# Swaps in a nanobody against a bacterial acetyltransferase

The target, an acetyltransferase from Pseudomonadota: MMTTPIGEPSDTIHIGPATTRHFCNLRNVELASFETLRAAGAVTGDPAASSDEELQVYLDAGLLLAAFDGTESSVGYAGGYISEGWLHIGEVDVHPEWQRQGIGRRLINALLTEGRTRHLVGAMLTTDRFAPFNAPFYSSLGFQAIEGDACPVRLKEILAAEAVKGLNPLRRVAMVLVF

The starting binder, a 126-residue nanobody: QVQLVESGGGLVQAGGSLRLSCAASGNISSRAVMGWYRQTPGSQRELVATIGYVPSWEAGNTNYVDSVKGRFTISGDNAKNTVYLQMSSLKPEDTAVYYCNLVEWNDKIKQYSFYWGQGTQVTVSS

The predicted pose of the binder on its target:
Amino acid sequence: MMTTPIGEPSDTIHIGPATTRHFCNLRNVELASFETLRAAGAVTGDPAASSDEELQVYLDAGLLLAAFDGTESSVGYAGGYISEGWLHIGEVDVHPEWQRQGIGRRLINALLTEGRTRHLVGAMLTTDRFAPFNAPFYSSLGFQAIEGDACPVRLKEILAAEAVKGLNPLRRVAMVLVF
Amino acid sequence: QVQLVESGGGLVQAGGSLRLSCAASGNISSRAVMGWYRQTPGSQRELVATIGYVPSWEAGNTNYVDSVKGRFTISGDNAKNTVYLQMSSLKPEDTAVYYCNLVEWNDKIKQYSFYWGQGTQVTVSS
């Protein structure tokens, strides 16, 4: 049997829980991935990363997961929290050198698996409507857009806050997956 | 459009039982989940149990949060378009307003719709 070992670096990646000692590295991944979002039109302005307080919310929920490269370094992370029986996915980032290797999908699937294990109703998020690694990606996982009067108040409040922060409201969409 | 009406709450001694009902009016699609939630003052609503509609409540999947497993049972009656929460071995910690919730696929707007009842008070005295 002939094999080509080149091109399988993601097989060395392990998804596991992050702790406070990882916060700086997680923010570095988030900052590094900002240019991917900008190039797709999903964000504008100066790069910004999650605060310690925001990351602590994910950690306290037991829903802060990182993709580790065999060292203490992470190449991606995802964070969520629970609200009214739903998993809210707050952040997913993969370092540009590791993108398009399925790591984001593995991170999200790990969060979704935890939500199912906890018997949550489903998952919710807000994302860019058009970037292929945003709403189209979540649609491929079974998420459905929810807009207008059908949208739960909590998601409307998040979308409103995003607009205040300068995200283009015409591009933002809330999405729901029922387990 | 669906309306949900809860009933069956009240005052009960610890160790006692109550049965909550959630009657749905209007059409429910073939893809829906109904759930019971509870809320104490100053807290978010907390999920208690769910039942799926496939294409009847009697055949639907049920799920429970750990704190009520073995004590609470969710079930449904298609003829009455009603979902029940049978609560046994009640504890003072179960004191809350109980709400039923419906999440259903709405073909008219091609989105999920969320409906909540008005709530029914359950008080468990020690």

Numbering runs sequentially along each chain, not by an antibody scheme. All structures and changes in binding are computed, not measured.

The target site combines hydrophobic strand residues (Trp86, Met124, Val176, Val178) with loops bearing Glu84, His119 to Val121, Gln144 to Glu147, Pro152 and Phe179. The binder's third complementarity-determining loop, CDR3, covers the strands and the Gln144 loop, while its framework meets the Glu84 and His119 loops. Each variant is made from, and compared with, the working design, the best so far.

## Y53G+Q111M

Q: After Y53G+Q111M, is the binder predicted to attach better?

A: No, far less well. The binder's Gln111, in CDR3, rests against target Ile146 and Glu147 and hydrogen-bonds to the Glu147 backbone, whereas Tyr53, in CDR2, has no stable contact. Methionine lacks glutamine's amide, and glycine may loosen CDR2. The variant has no reliable modelled pose, so both explanations are inferences.

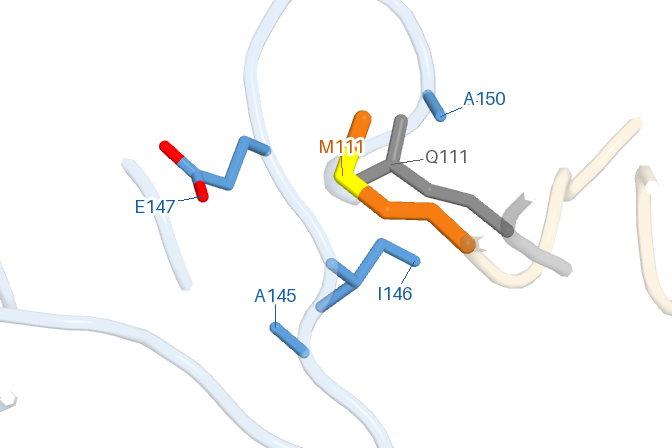
Q111M, with the old side chain gray, the new one orange, and target Ala145, Ile146, Glu147 and Ala150 blue. Each close-up shows one of several predicted models, with close polar atoms joined by dashes; the text goes by what most predictions agree on, which may be fewer bonds.

## Q111H+Y112I

Q: Is Q111H+Y112I predicted to improve on the working design?

A: No, it is a large step backward. Next to Gln111, the binder's Tyr112 lies across target Gln144, Val176 and Val178. The new contacts are uncertain, but isoleucine lacks the broad ring, and histidine may not reproduce glutamine's hydrogen bond.

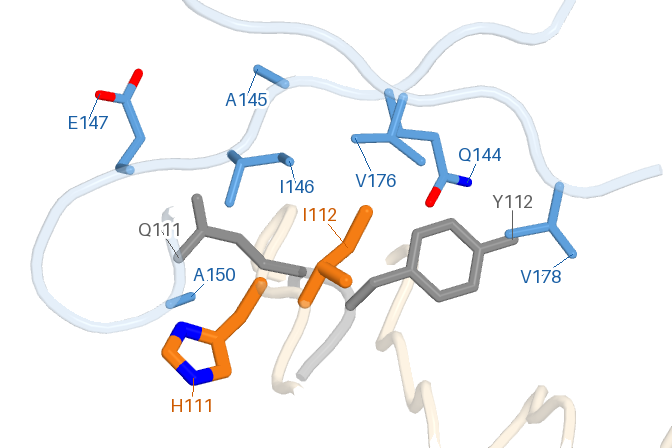
Q111H+Y112I near target Gln144, Glu147, Val176 and Val178.

## Y112T+F114D

Q: Is Y112T+F114D expected to enhance or reduce affinity?

A: It is expected to reduce it sharply. The binder's Phe114, also in CDR3, sits among target Trp86, Met124, Ile146 and Pro152. No dependable pose emerges, but burying aspartate's charge there is probably costly, and threonine would cover less than Tyr112.

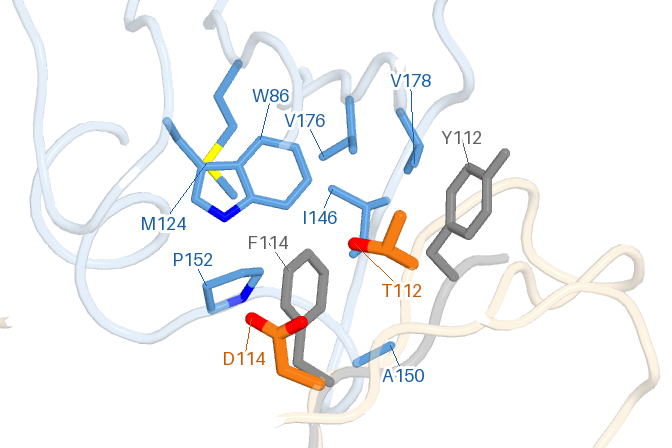
Y112T+F114D overlaid on the earlier pose, with target Trp86, Met124, Ile146 and Val176.

## T50A+Y112R

Q: Is predicted binding lower or higher after T50A+Y112R?

A: Much lower. The binder's Thr50, in CDR2, only grazes target Val121, so suspicion falls more on replacing Tyr112 with a flexible, charged side chain beside the target's valines. The variant cannot be placed reliably, and neither swap is tested alone.

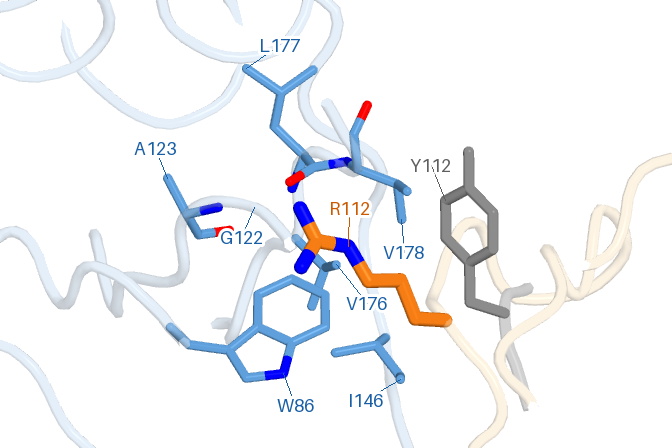
Y112R overlaid on the earlier pose, with target Trp86, Ile146, Val176 and Val178.

## Q111D+Y112F

Q: How would you characterise the computed outcome of Q111D+Y112F?

A: Severely impaired binding. Phenylalanine keeps the ring of binder Tyr112 but drops its hydroxyl. Aspartate is shorter than Gln111 and may be repelled by target Glu147. With both changed and no trustworthy pose, the hydroxyl's importance remains open.

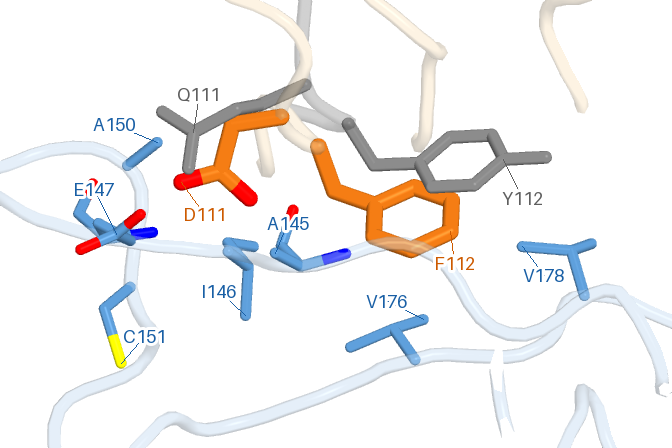
Q111D+Y112F overlaid on the earlier pose, with target Ile146, Glu147, Val176 and Val178.

## V103S+F114Y

Q: Does modelled binding get worse or better with V103S+F114Y?

A: Much worse, most likely. CDR3 residues Val103 and Phe114 both press against target Trp86. Each swap brings a hydroxyl to this hydrophobic patch, where it may lose water without finding a partner, though the new arrangement is uncertain.

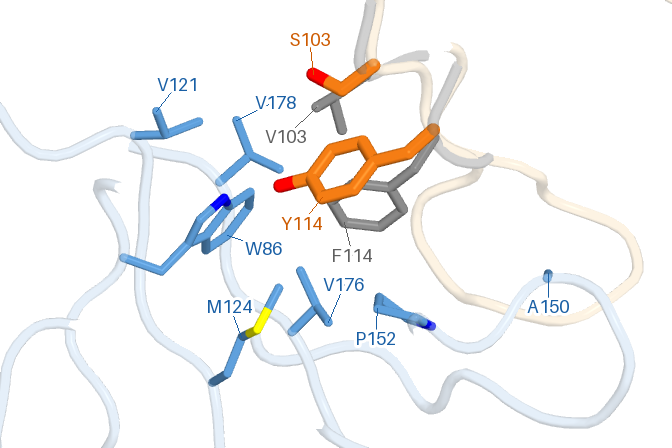
V103S+F114Y overlaid on the earlier pose, with target Trp86, Met124 and Pro152.

## M34L+K108R

Q: After M34L+K108R, is the binder predicted to attach better?

A: Yes, it is. Neither binder position, 34 in CDR1 or 108 in CDR3, touches the target consistently before or after, so contacts do not explain the gain. Both conservative swaps join the working design.

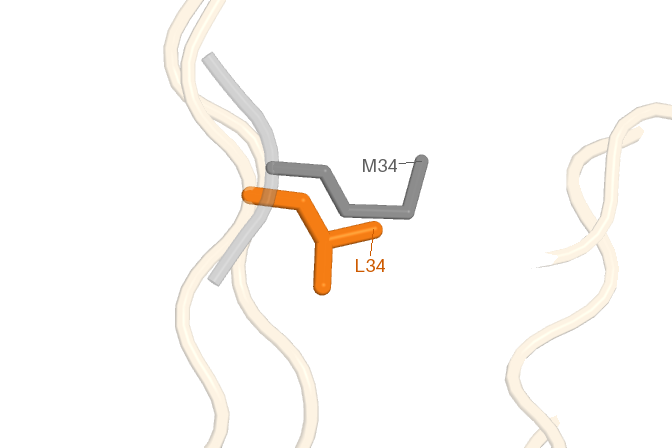
M34L, with no target residue close enough to draw.

## V33A+K110D

Q: Is V33A+K110D predicted to improve on the working design?

A: No, it is a large step backward. In CDR1, Val33 brushes target Val121 and Val178, while alanine brushes only Val178. In CDR3, aspartate loses Lys110's faint contact with target Ala145. Binder Val103 gains packing against Val178. These small shifts hardly explain the drop, though reversing a charge near the target's Glu147 loop might contribute.

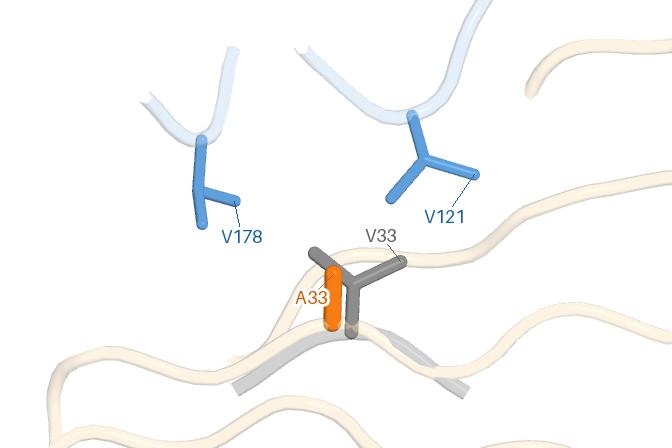
V33A near target Val121 and Val178.

## Y112P+F114L

Q: Is Y112P+F114L expected to enhance or reduce affinity?

A: It is expected to reduce it greatly. Binder Tyr112 and Phe114 both reach target Val176 in the working design, and the variant, lacking both rings, finds no convincing pose. Proline may distort CDR3, while leucine may underfill the space beside target Trp86 and Met124.

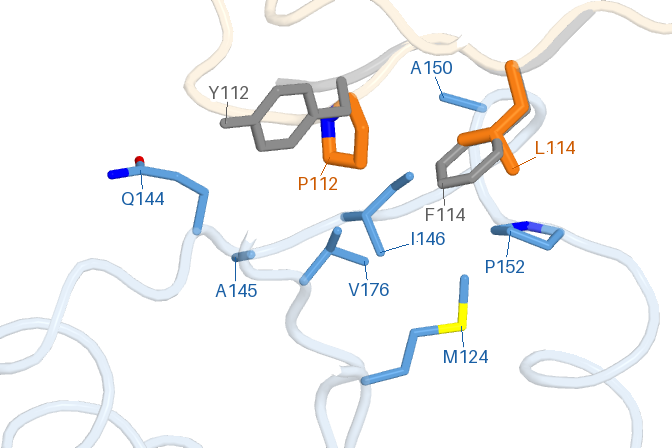
Y112P+F114L overlaid on the earlier pose, with target Met124, Gln144, Ile146 and Val176.

## Y112T+F114L

Q: Is predicted binding lower or higher after Y112T+F114L?

A: Far lower. Placement is again uncertain with threonine at binder position 112, so proline's rigidity is not needed for such a loss. Reduced coverage of the target's hydrophobic strands would fit both variants.

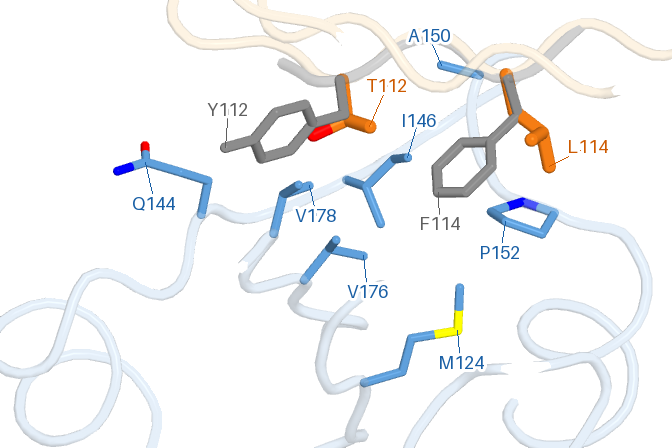
Y112T+F114L overlaid on the earlier pose, with target Met124, Ile146, Val176 and Val178.

## G52R+S113G

Q: How would you characterise the computed outcome of G52R+S113G?

A: Improved binding. In CDR2, Gly52 has no lasting contact, but Arg52 hydrogen-bonds to the backbones of target Leu120 and Phe179 and lies against Phe179. Arginine's length and hydrogen-bond donors suit backbone oxygens. Target Val121 now packs against binder Val33 instead of Leu47.

CDR3 position 113 has no stable contact as serine or glycine. Arg52 is therefore the likelier contributor, though it is not isolated. Both swaps carry forward.

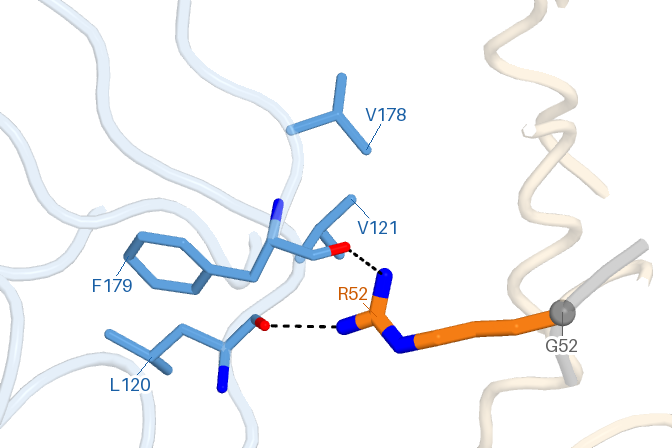
G52R near target Leu120, Val121, Val178 and Phe179.

## R52Y+Y112E

Q: Does modelled binding get worse or better with R52Y+Y112E?

A: Much worse, most likely. Tyrosine may not reproduce binder Arg52's bonds to the target backbone, and glutamate replaces Tyr112's ring with a charge beside target Val176 and Val178. No reliable pose is available to check either idea.

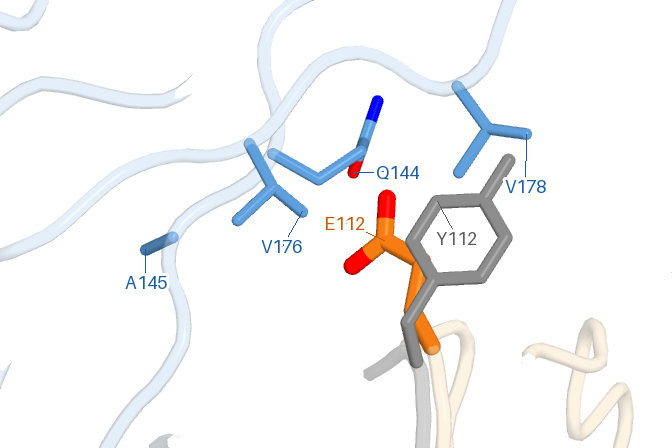
Y112E overlaid on the earlier pose, with target Gln144, Ala145, Val176 and Val178.

## Y112N+F114W

Q: After Y112N+F114W, is the binder predicted to attach better?

A: No, far less well. The new contacts cannot be trusted, but small, polar asparagine probably covers the target's valines poorly. Tryptophan keeps binder position 114 aromatic, yet may be too bulky between target Trp86 and Pro152.

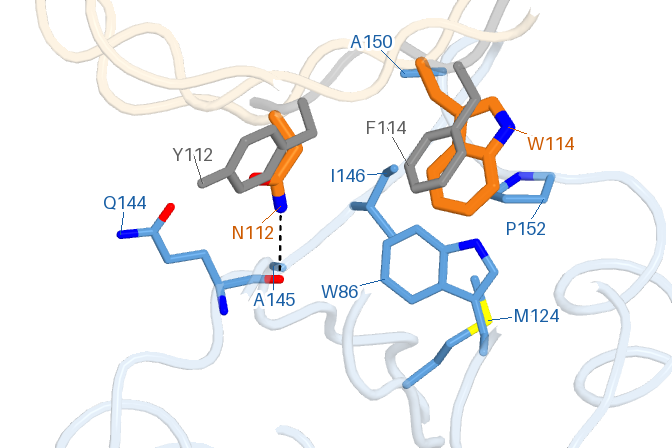
Y112N+F114W near target Trp86, Met124, Gln144 and Pro152.

## Y112W+F114T

Q: Is Y112W+F114T predicted to improve on the working design?

A: No, it is a major step backward. Here the larger ring goes to binder position 112 and the small polar residue to 114, again without a settled pose. Extra bulk over the target's valines apparently cannot make up for removing the ring beside target Trp86, and may itself fit badly.

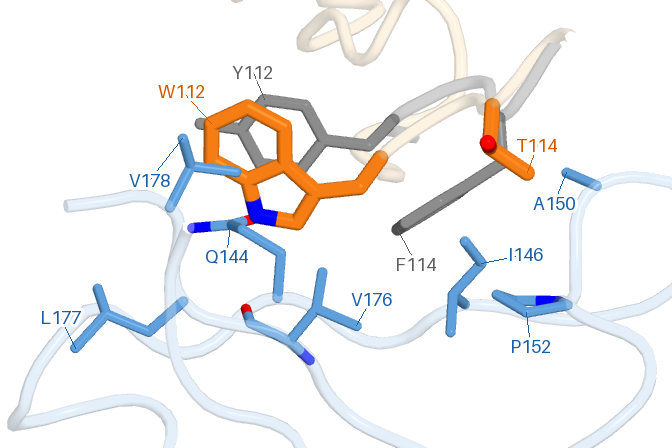
Y112W+F114T overlaid on the earlier pose, with target Gln144, Ile146, Pro152 and Val178.

## T50W+W105S

Q: Is T50W+W105S expected to enhance or reduce affinity?

A: It is expected to reduce it steeply. Where binder Thr50 skims target Val121, tryptophan packs against it and hydrogen-bonds to the His119 backbone. In CDR3, serine trades Trp105's packing against target Gln144 for a hydrogen bond.

Other contacts shift too. Binder Asn63 loses its hydrogen bond to target His119. Binder Gln111 leaves target Ile146 and the Glu147 backbone for Ala145 and the Glu147 side chain, while binder Tyr112 gains a backbone-to-backbone bond with Ala145. The new contacts seem not to repay those they displace.

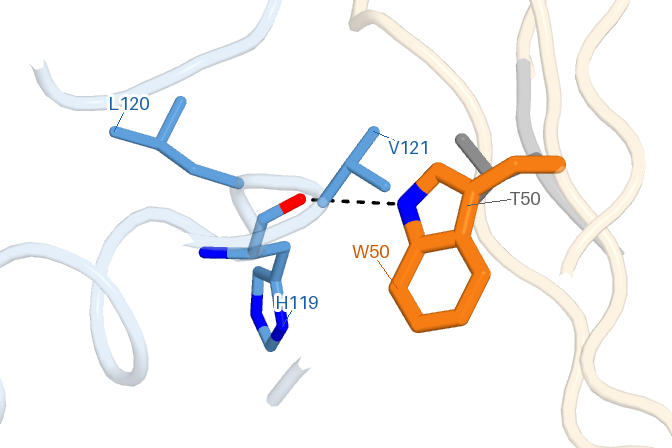
T50W near target His119, Leu120 and Val121.

## The final design: M34L+G52R+K108R+S113G

The best design overall: QVQLVESGGGLVQAGGSLRLSCAASGNISSRAVLGWYRQTPGSQRELVATIRYVPSWEAGNTNYVDSVKGRFTISGDNAKNTVYLQMSSLKPEDTAVYYCNLVEWNDRIKQYGFYWGQGTQVTVSS

It is predicted to bind far better than the start, with a confidently modelled interface.

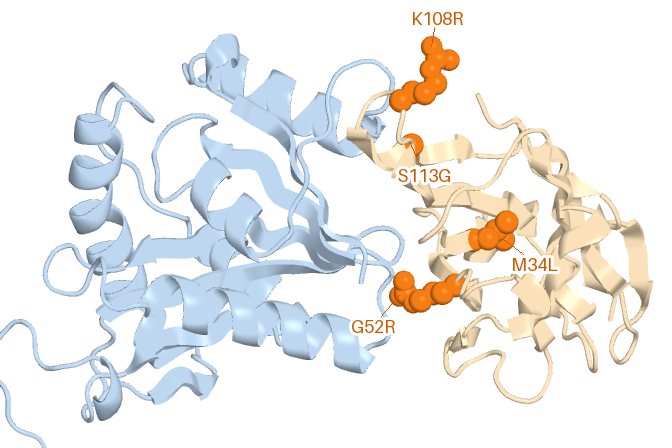
The whole final complex, with the target pale blue, the binder pale orange and side chains that differ from the start as orange spheres.

## What this target wants from a binder

The predictions favor a CDR3 with aromatic Tyr112 over target Val176 and Val178, and nonpolar Phe114 among Trp86, Met124, Ile146 and Pro152. Around them, binder Val103 and Trp105 supply packing, and Gln111 offers a neutral amide to the target's Glu147 backbone. Every variant altering any of these fares far worse, although paired swaps leave individual blame unresolved.

Elsewhere, the favored design has a long hydrogen-bond donor, Arg52, reaching the target backbone at Leu120 and Phe179. Its framework holds target Glu84 through Tyr37 and an Arg45 salt bridge, and target His119 through Asn63, while CDR1's Val33 covers target Val121. Binder Leu34, Arg108 and Gly113 are retained without a clear contact role.

The predictions argue against shrinking, enlarging or adding charge to the two central aromatic side chains, and against trading established packing for extra hydrogen bonds. Both gains come from positions with no stable contact beforehand, but V33A+K110D warns that even lightly engaged positions can be costly to change.